# Substitutions in a minibinder against a Parvimonas conserved domain protein

Our target was a conserved domain protein from Parvimonas, possibly just one domain of it.

Target sequence: MKDYLFIYKNEEKIEYGKVINSKLNSYFVKVFSDFEIGDIYRVRVVKKVDSLQCFFVELKNGKNGFLDFKDTIGEVKVGDVIFVEIYKINAGEKAPNVSMNFSVSSMFSVISYKNREDILISKN

Starting binder: QNYDYSAEGIADEKNFQATKKYFISILLEDFDDPSLAKLIDIKREVSGKNILLIVYAPEYLLTEKAINKIVSSLAQ

Predicted starting complex, target first:
């Protein structure tokens, strides 16, 4: 059997390792973080929830972001397209918290989005 | 790590148990620009899809630096 590197990639992770002399020599899993603090998204506002004092915005991978009213700039309505920065990752299935009030370094990192409504400025 | 079976294809199957929609196999003679360009083209073609990539190469070419470069390219 020949030596080889294997790589499995899907939306959630990349697994890789090498097989040397027909034996697994190494194995790694890198789980993609859906979101990282400081990531900037161009998003659509999909819902207003007055009881929670927030909007929900459509992020990537079928997940929404939580945009607190305090984190908005100007008037925001359902259907608006806005830029938001992730500032908190919540446990489990909970939506990350996002804000229209960017950090200074993030203000210069904006992705124009026509073909990639779910694609993002990654701080790396 | 997940070493569950003997060294034959069983170990490979254990690590790749999900049914793959795309299977890609390439033979690297070295990591020169043509080989890297081929990997970049594969990334473009399979973006947003599940893939299994097998890179056949002798052990001395499967360095940590080379593997990290390939993995980083596919992870972007």
């Amino acid at each position: 059997m020949k030596d080889y590197l294997f790589i499995y990639k899907n939306e959630e992770k990349i697994e890789y390792g090498k097989v040397i002399n027909s034996k697994l020599n190494s194995y790694f899993v890198k789980v993609f973080s859906d979101f990282e603090i400081g990531d900037i998204y161009r998003v659509r506002v999909v819902k207003k929830v007055d009881s929670l004092q927030c909007f929900f915005v459509e992020l990537k991978n079928g997940k929404n972001g939580f945009l607190d009213f305090k984190d908005t700039i100007g008037e925001v309505k359902v259907g608006d397209v806005i830029f938001v920065e992730i500032y908190k990752i919540n446990a489990g299935e909970k939506a990350p918290n996002v804000s229209m009030n960017f950090s200074v370094s993030s203000m210069f990192s904006v992705i124009s989005y026509k073909n990639r409504e779910d694609i993002l400025i990654s701080k790396n | 790590q997940n070493y569950d079976y003997s060294a034959e294809g069983i170990a490979d199957e254990k690590n790749f148990q999900a049914t793959k929609k795309y299977f890609i196999s390439i033979l690297l003679e070295d990591f020169d620009d043509p080989s890297l360009a081929k990997l970049i083209d594969i990334k473009r073609e399979v973006s947003g899809k599940n893939i299994l990539l097998i890179v056949y190469a002798p052990e001395y070419l499967l360095t940590e630096k080379a593997i990290n470069k390939i993995v980083s390219s596919l992870a972007q």

Every structure here was modelled, and every binding outcome is a prediction drawn from those models.

## Ala7Pro, Lys38Glu, Lys43Arg and Leu62Asp

Of the binder residues changed in the first step, only Leu62 had steady contacts: from a loop, it lay against target Tyr4 and Lys18. In this binder, the four substitutions greatly boosted predicted binding, and the variant became the current lead.

Asp62 kept a backbone hydrogen bond to target Lys18 and added a salt bridge. But the pose also shifted, bringing binder Lys49 against target Glu11, so we could not credit the charge pair alone.

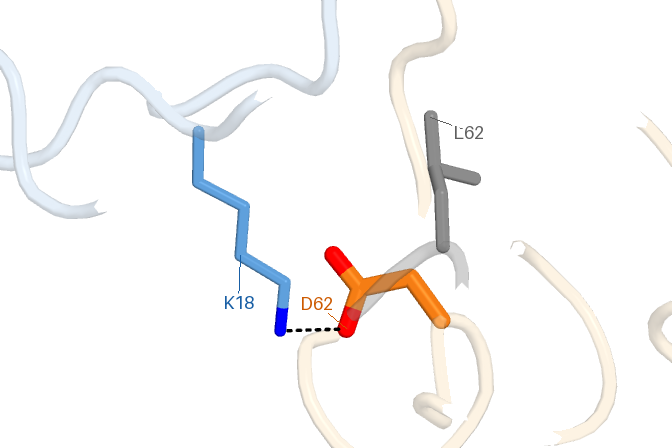
Leu62Asp beside target Lys18, with the old binder laid onto the new pose; old side chains are gray, new ones orange and target residues blue. Dashes in these pictures mark polar contacts in a single prediction; the description keeps to bonds found in a majority of the models.

## Glu64Met, Ile67Arg and Ala75Trp

Next came the binder's fourth helix, where Ile67 rested on target Leu5 and Tyr16, Ala75 met target Lys30 and Phe32, and Glu64 had no steady partner. The model said these substitutions severely weakened the interface.

No reliable pose emerged. A charge on a hydrophobic patch, or a large indole in an alanine's space, could each have been responsible.

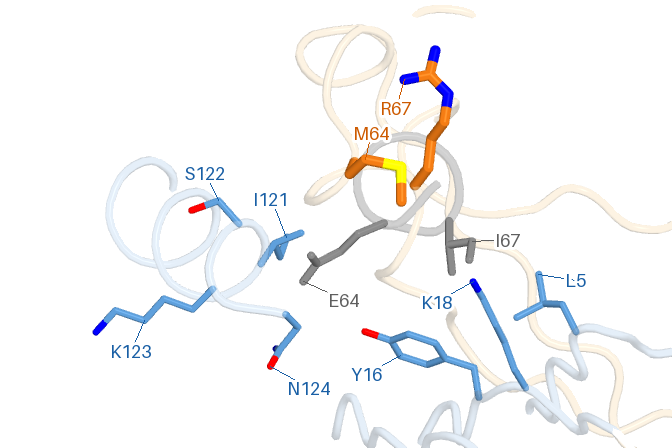
Ile67Arg and Glu64Met laid onto the earlier pose, with target residues including Leu5, Tyr16 and Lys18.

## Tyr5Phe, Glu38Lys and Asp62Leu

In the current lead, Tyr5 made a backbone hydrogen bond to target Lys9, Asp62 paired with target Lys18, and Glu38 had no lasting contact. Predicted affinity following these substitutions turned out lower.

Leu62 regained target Tyr4 at the price of the salt bridge, and Phe5 moved to target Tyr4 and Phe6. The pose shifted, and binder Asn50 lost its hydrogen bond to target Tyr8. That rearrangement may have mattered more than any one side chain.

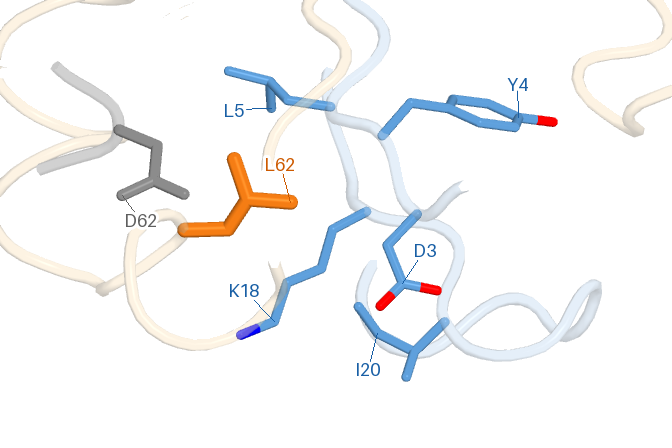
Asp62Leu near target Tyr4, Leu5 and Lys18, with the old binder laid onto the new pose.

## Glu59Leu, Leu74Val and Ala75Leu

Binder Glu59, in a loop, only grazed target Ile20. On the helix, Leu74 contacted target Ile7 and Lys9, and Ala75 target Lys30 and Phe32. With these substitutions, predicted binding held steady, and we kept the current lead.

Leu59 settled on target Asp3 and Ile20, while Val74 and Leu75 both reached target Ile14. New packing may have offset the loss of binder Asp62's salt bridge, which appeared dispensable here.

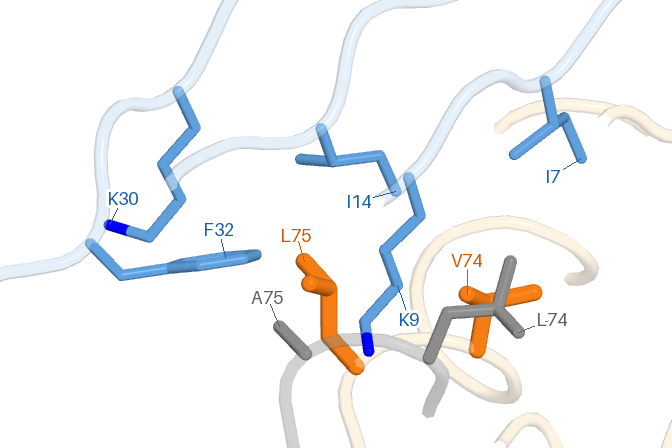
Leu74Val and Ala75Leu among target Ile7, Lys9, Ile14, Lys30 and Phe32.

## Gly9Ser, Asp62Leu and Glu64Asp

This step replaced Asp62, the partner of target Lys18, along with two helix residues lacking steady contacts, Gly9 and Glu64. The mutant's predicted binding was diminished.

Leu62 again lay against target Tyr4 and Lys18, while Ser9 and Asp64 found no partners. Once more the pose moved and binder Asn50 let go of target Tyr8, which suggested that this contact was worth keeping.

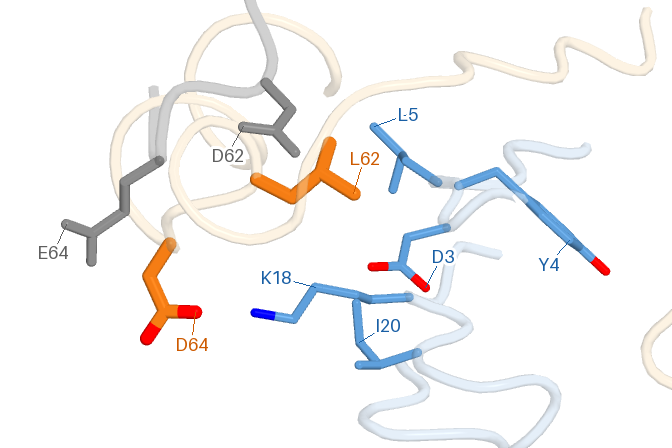
Asp62Leu and Glu64Asp with target Tyr4, Leu5 and Lys18, the old binder laid onto the new pose.

## Arg43Glu, Val55Phe and Ser73Leu

Val55 sat in the binder's second strand, packing on target Leu5 and pairing with it backbone to backbone, as neighbors in a sheet do. Arg43 and Ser73 had no steady contacts. In this binder, the substitutions sharply reduced predicted binding.

The model could not place the binder confidently. Valine suits a strand, and a ring may have fitted less well, although the charge reversal at position 43 could also have contributed.

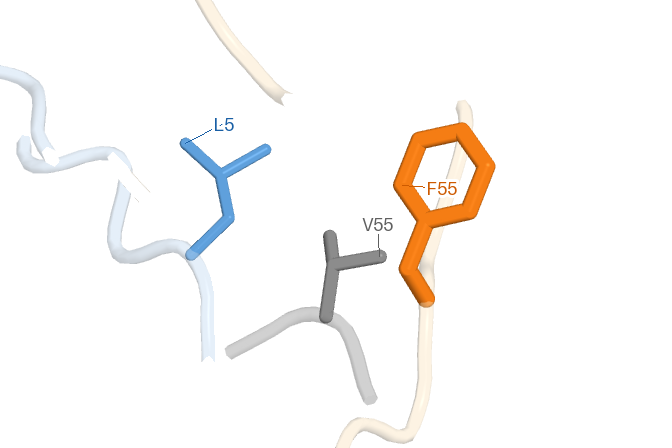
Val55Phe laid onto the earlier pose beside target Leu5.

## Lys49Arg, Val55Leu, Glu64Lys and Ile70Ser

Binder Lys49 formed a loop salt bridge with target Glu11, and Val55 paired with target Leu5. Ile70 brushed target Ile7, while Glu64 had no regular contact. The model said this set greatly weakened the interface.

There was no trustworthy pose to inspect. Arginine preserved the charge, so likelier suspects were the loss of valine's branched shape and a small polar serine replacing a hydrophobic helix residue.

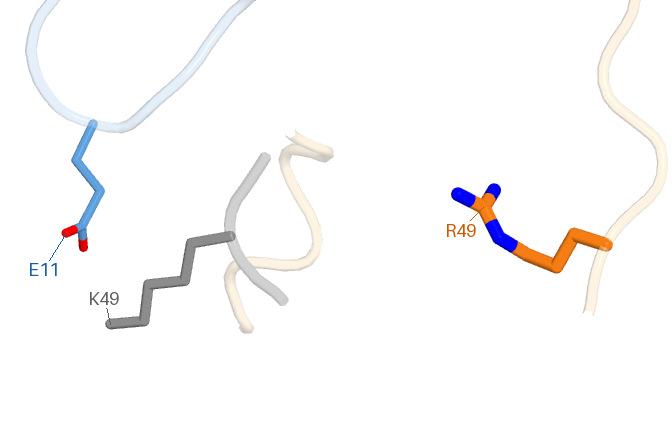
Lys49Arg laid onto the earlier pose beside target Glu11.

## Asn50Ser, Ile51Val, Ile70Leu and Leu74Met

On the binder's pairing strand, Asn50 hydrogen-bonded to target Tyr8 and Ile51 paired with target Lys9. On the helix, Leu74 packed on target Ile7, which Ile70 just reached. Predicted affinity following these substitutions turned out far lower.

The placement became uncertain. Each change was chemically mild, but together they may have loosened the fit along target Ile7 to Lys9.

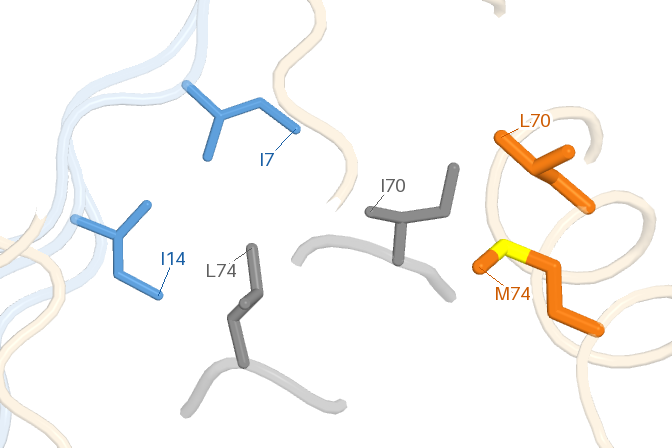
Leu74Met and Ile70Leu laid onto the earlier pose near target Ile7 and Ile14.

## Tyr5Trp, Ile51Leu and Leu53Ala

Binder Ile51 and Leu53 paired through their backbones with target Lys9 and Ile7, and Tyr5 also bonded to that lysine. With these substitutions, predicted binding deteriorated badly against the current lead.

No convincing complex formed in the model. Backbone bonds need a well-supported strand, and leucine and alanine, both inclined toward helices, may have supplied less support than the residues they replaced.

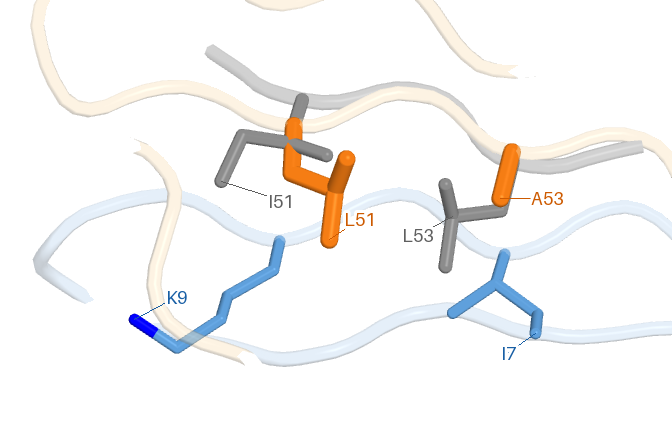
Ile51Leu and Leu53Ala with target Ile7 and Lys9.

## Gln17Glu, Pro34Glu, Val55Phe and Glu64Asp

Here only Val55, opposite target Leu5, had a steady contact; the other three sat in binder helices. The mutant's predicted binding was greatly diminished.

Again the pose was unreliable. Suspicion fell on position 55, though added negative charge and the loss of a proline could have disturbed the binder too.

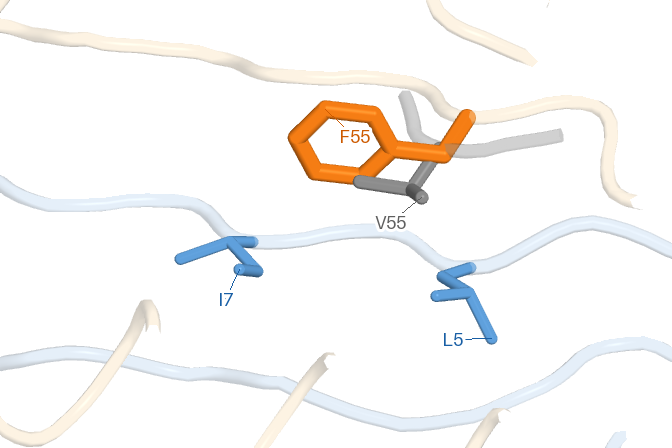
Val55Phe with target Leu5 and Ile7.

## Leu52Ala, Asn68Leu and Ala75Met

Leu52, on the binder's strand, leaned on target Tyr8. On the helix, Asn68 skimmed target Tyr16, and Ala75 met target Lys30 and Phe32. In this binder, the substitutions strongly reduced predicted binding.

The model settled on no dependable pose. Since leucine had been tolerated at position 75, stripping the hydrophobic cover from target Tyr8 seemed a plausible cause, though it was not tested alone.

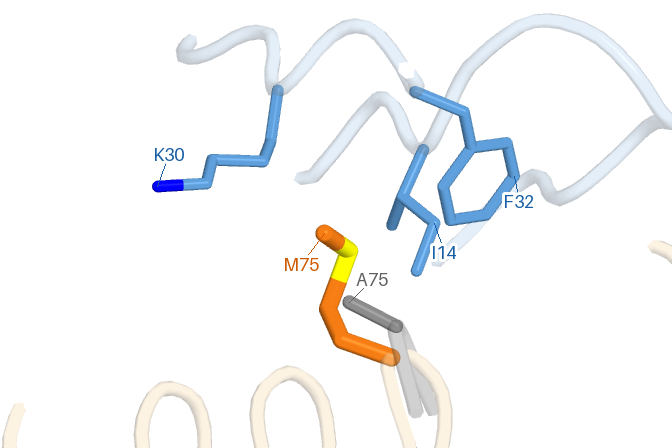
Ala75Met near target Ile14, Lys30 and Phe32.

## Thr19Ile, Asp62Leu and Ser73Leu

This step changed Asp62, still paired with target Lys18, and two helix residues without steady contacts, Thr19 and Ser73. The model said the substitutions strengthened the interface, and we carried all three forward as the current lead.

Leu62 now packed on target Tyr4, Leu5 and Lys18, and binder Ala57 recovered its backbone bond to target Asp3. Unlike in the earlier returns to leucine, binder Asn50 kept hold of target Tyr8. Ile19 and Leu73 made no steady target contacts but may have firmed up the binder, so leucine's value at position 62 seemed to depend on its company.

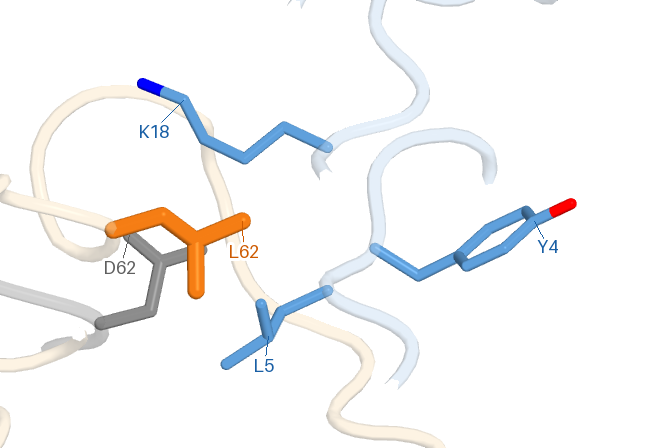
Asp62Leu with target Tyr4, Leu5 and Lys18.

## Asp41Met, Asn50Thr and Leu62Glu

In the new lead, Asp41 on the first strand grazed target Met1, Asn50 bonded to target Tyr8, and Leu62 covered target Tyr4, Leu5 and Lys18. Predicted affinity following these substitutions turned out much lower.

The binder's position was no longer clear. Aspartate had been accommodated at position 62, so negative charge there was a poor explanation by itself; losing Asn50 may have contributed.

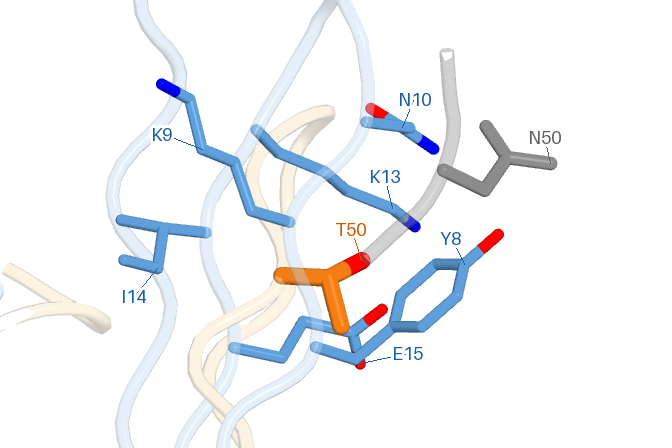
Asn50Thr laid onto the earlier pose, with target residues including Tyr8, Lys9 and Asn10.

## Glu59Ser, Leu62Lys, Ile67Glu and Gln76Leu

Binder Leu62 and Ile67 shared target Leu5 and Lys18, with Ile67 also on target Tyr16. Glu59 touched target Ile20 near the like-charged Asp3, and terminal Gln76 brushed target Lys9. With these substitutions, predicted binding fell below that of the current lead.

Glu67 gained a salt bridge to target Lys18 but lost Tyr16. Lys62 kept leucine's contacts and added target Asp3, while Ser59 and Leu76 made only glancing contact. The charge pair probably could not repay the lost hydrophobic packing.

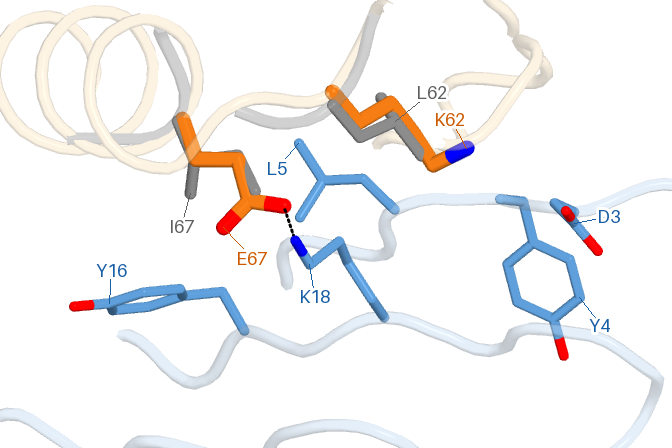
Leu62Lys and Ile67Glu among target Asp3, Tyr4, Leu5, Tyr16 and Lys18.

## Val55Phe, Leu62Val and Leu74Tyr

Binder Val55 lay on target Leu5, Leu62 on target Tyr4, Leu5 and Lys18, and Leu74 on target Ile7. The mutant's predicted binding was diminished.

Phe55 kept its backbone pairing and reached target Ile7, and Tyr74 extended to target Ile14. However, binder Leu53 and Val71 lost target Ile7, as though the rings had crowded them out. The shorter Val62 also gave up target Tyr4 and the hydrogen bond to Lys18.

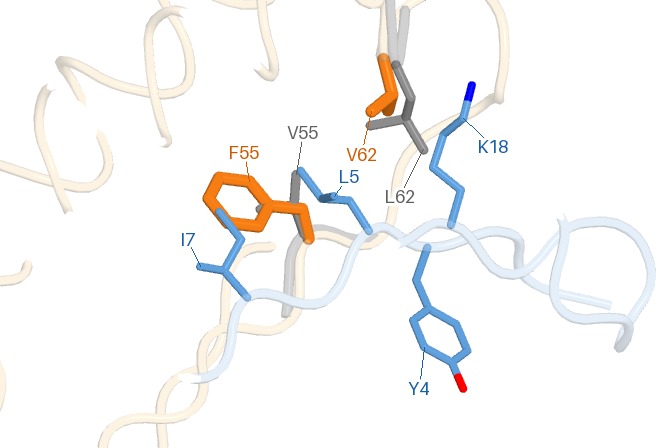
Val55Phe and Leu62Val with target Tyr4, Leu5, Ile7 and Lys18.

## Asn50Lys, Val55Phe, Tyr56Val and Ile67Tyr

Along the binder's strand, Asn50 bonded to target Tyr8, Val55 paired with target Leu5, and Tyr56 covered target Met1 and Tyr4. Helix residue Ile67 sat on target Leu5, Tyr16 and Lys18. In this binder, the substitutions greatly reduced predicted binding.

Tyr67 kept the same partners, but Lys50 lost the hydrogen bond and Val56 scarcely reached the target. Phe55 again took target Ile7 as binder Leu53 lost it. The strand's fit probably suffered along its whole length.

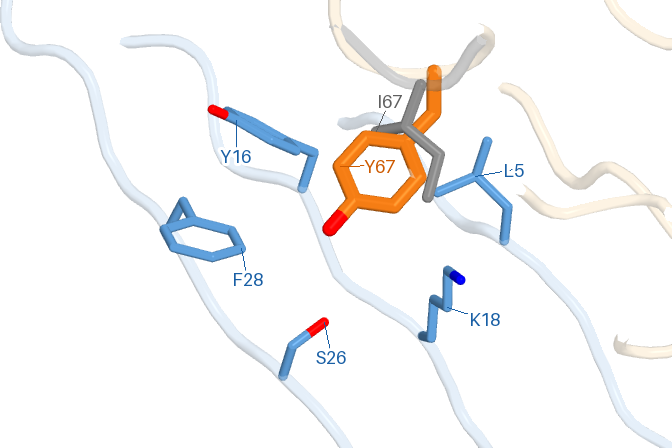
Ile67Tyr with target residues including Leu5, Tyr16 and Lys18.

## What this target wants from a binder

The best design came from the twelfth step, with a confidently modelled interface and far better predicted binding than the start.

Final binder: QNYDYSPEGIADEKNFQAIKKYFISILLEDFDDPSLAELIDIRREVSGKNILLIVYAPEYLLTEKAINKIVSLLAQ

It carried Ala7Pro, Thr19Ile, Lys38Glu, Lys43Arg and Ser73Leu, with position 62 back at leucine. None of the five touched the target steadily, so contacts did not directly explain the gain.

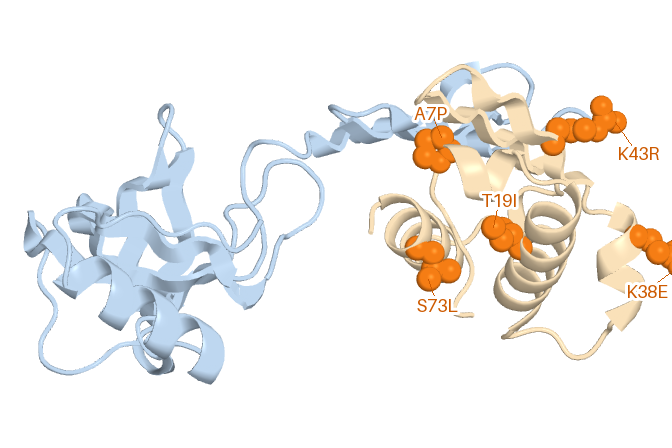
The final complex, with the target pale blue, the binder pale orange and side chains that differ from the start as orange spheres.

The predictions favored extending the target's sheet, with binder Ile51, Leu53, Val55 and Ala57 pairing with target Lys9, Ile7, Leu5 and Asp3. Between them, they favored Asn50 and Leu52 on target Tyr8, hydrophobic Ile54 on target Tyr4 and Phe6, and aromatic Tyr56 on target Met1 and Tyr4.

Beside the strand, they favored aliphatic side chains at binder positions 67, 71, 74 and 75, covering target Leu5, Ile7, Ile14, Tyr16 and Phe32. Position 62 accepted leucine or aspartate against target Lys18, depending on context.

The models argued against enlarging Val55, replacing Asn50, trimming the strand's hydrophobic side chains or putting a charge at position 67. Because substitutions always came in groups, each of those warnings remained an inference.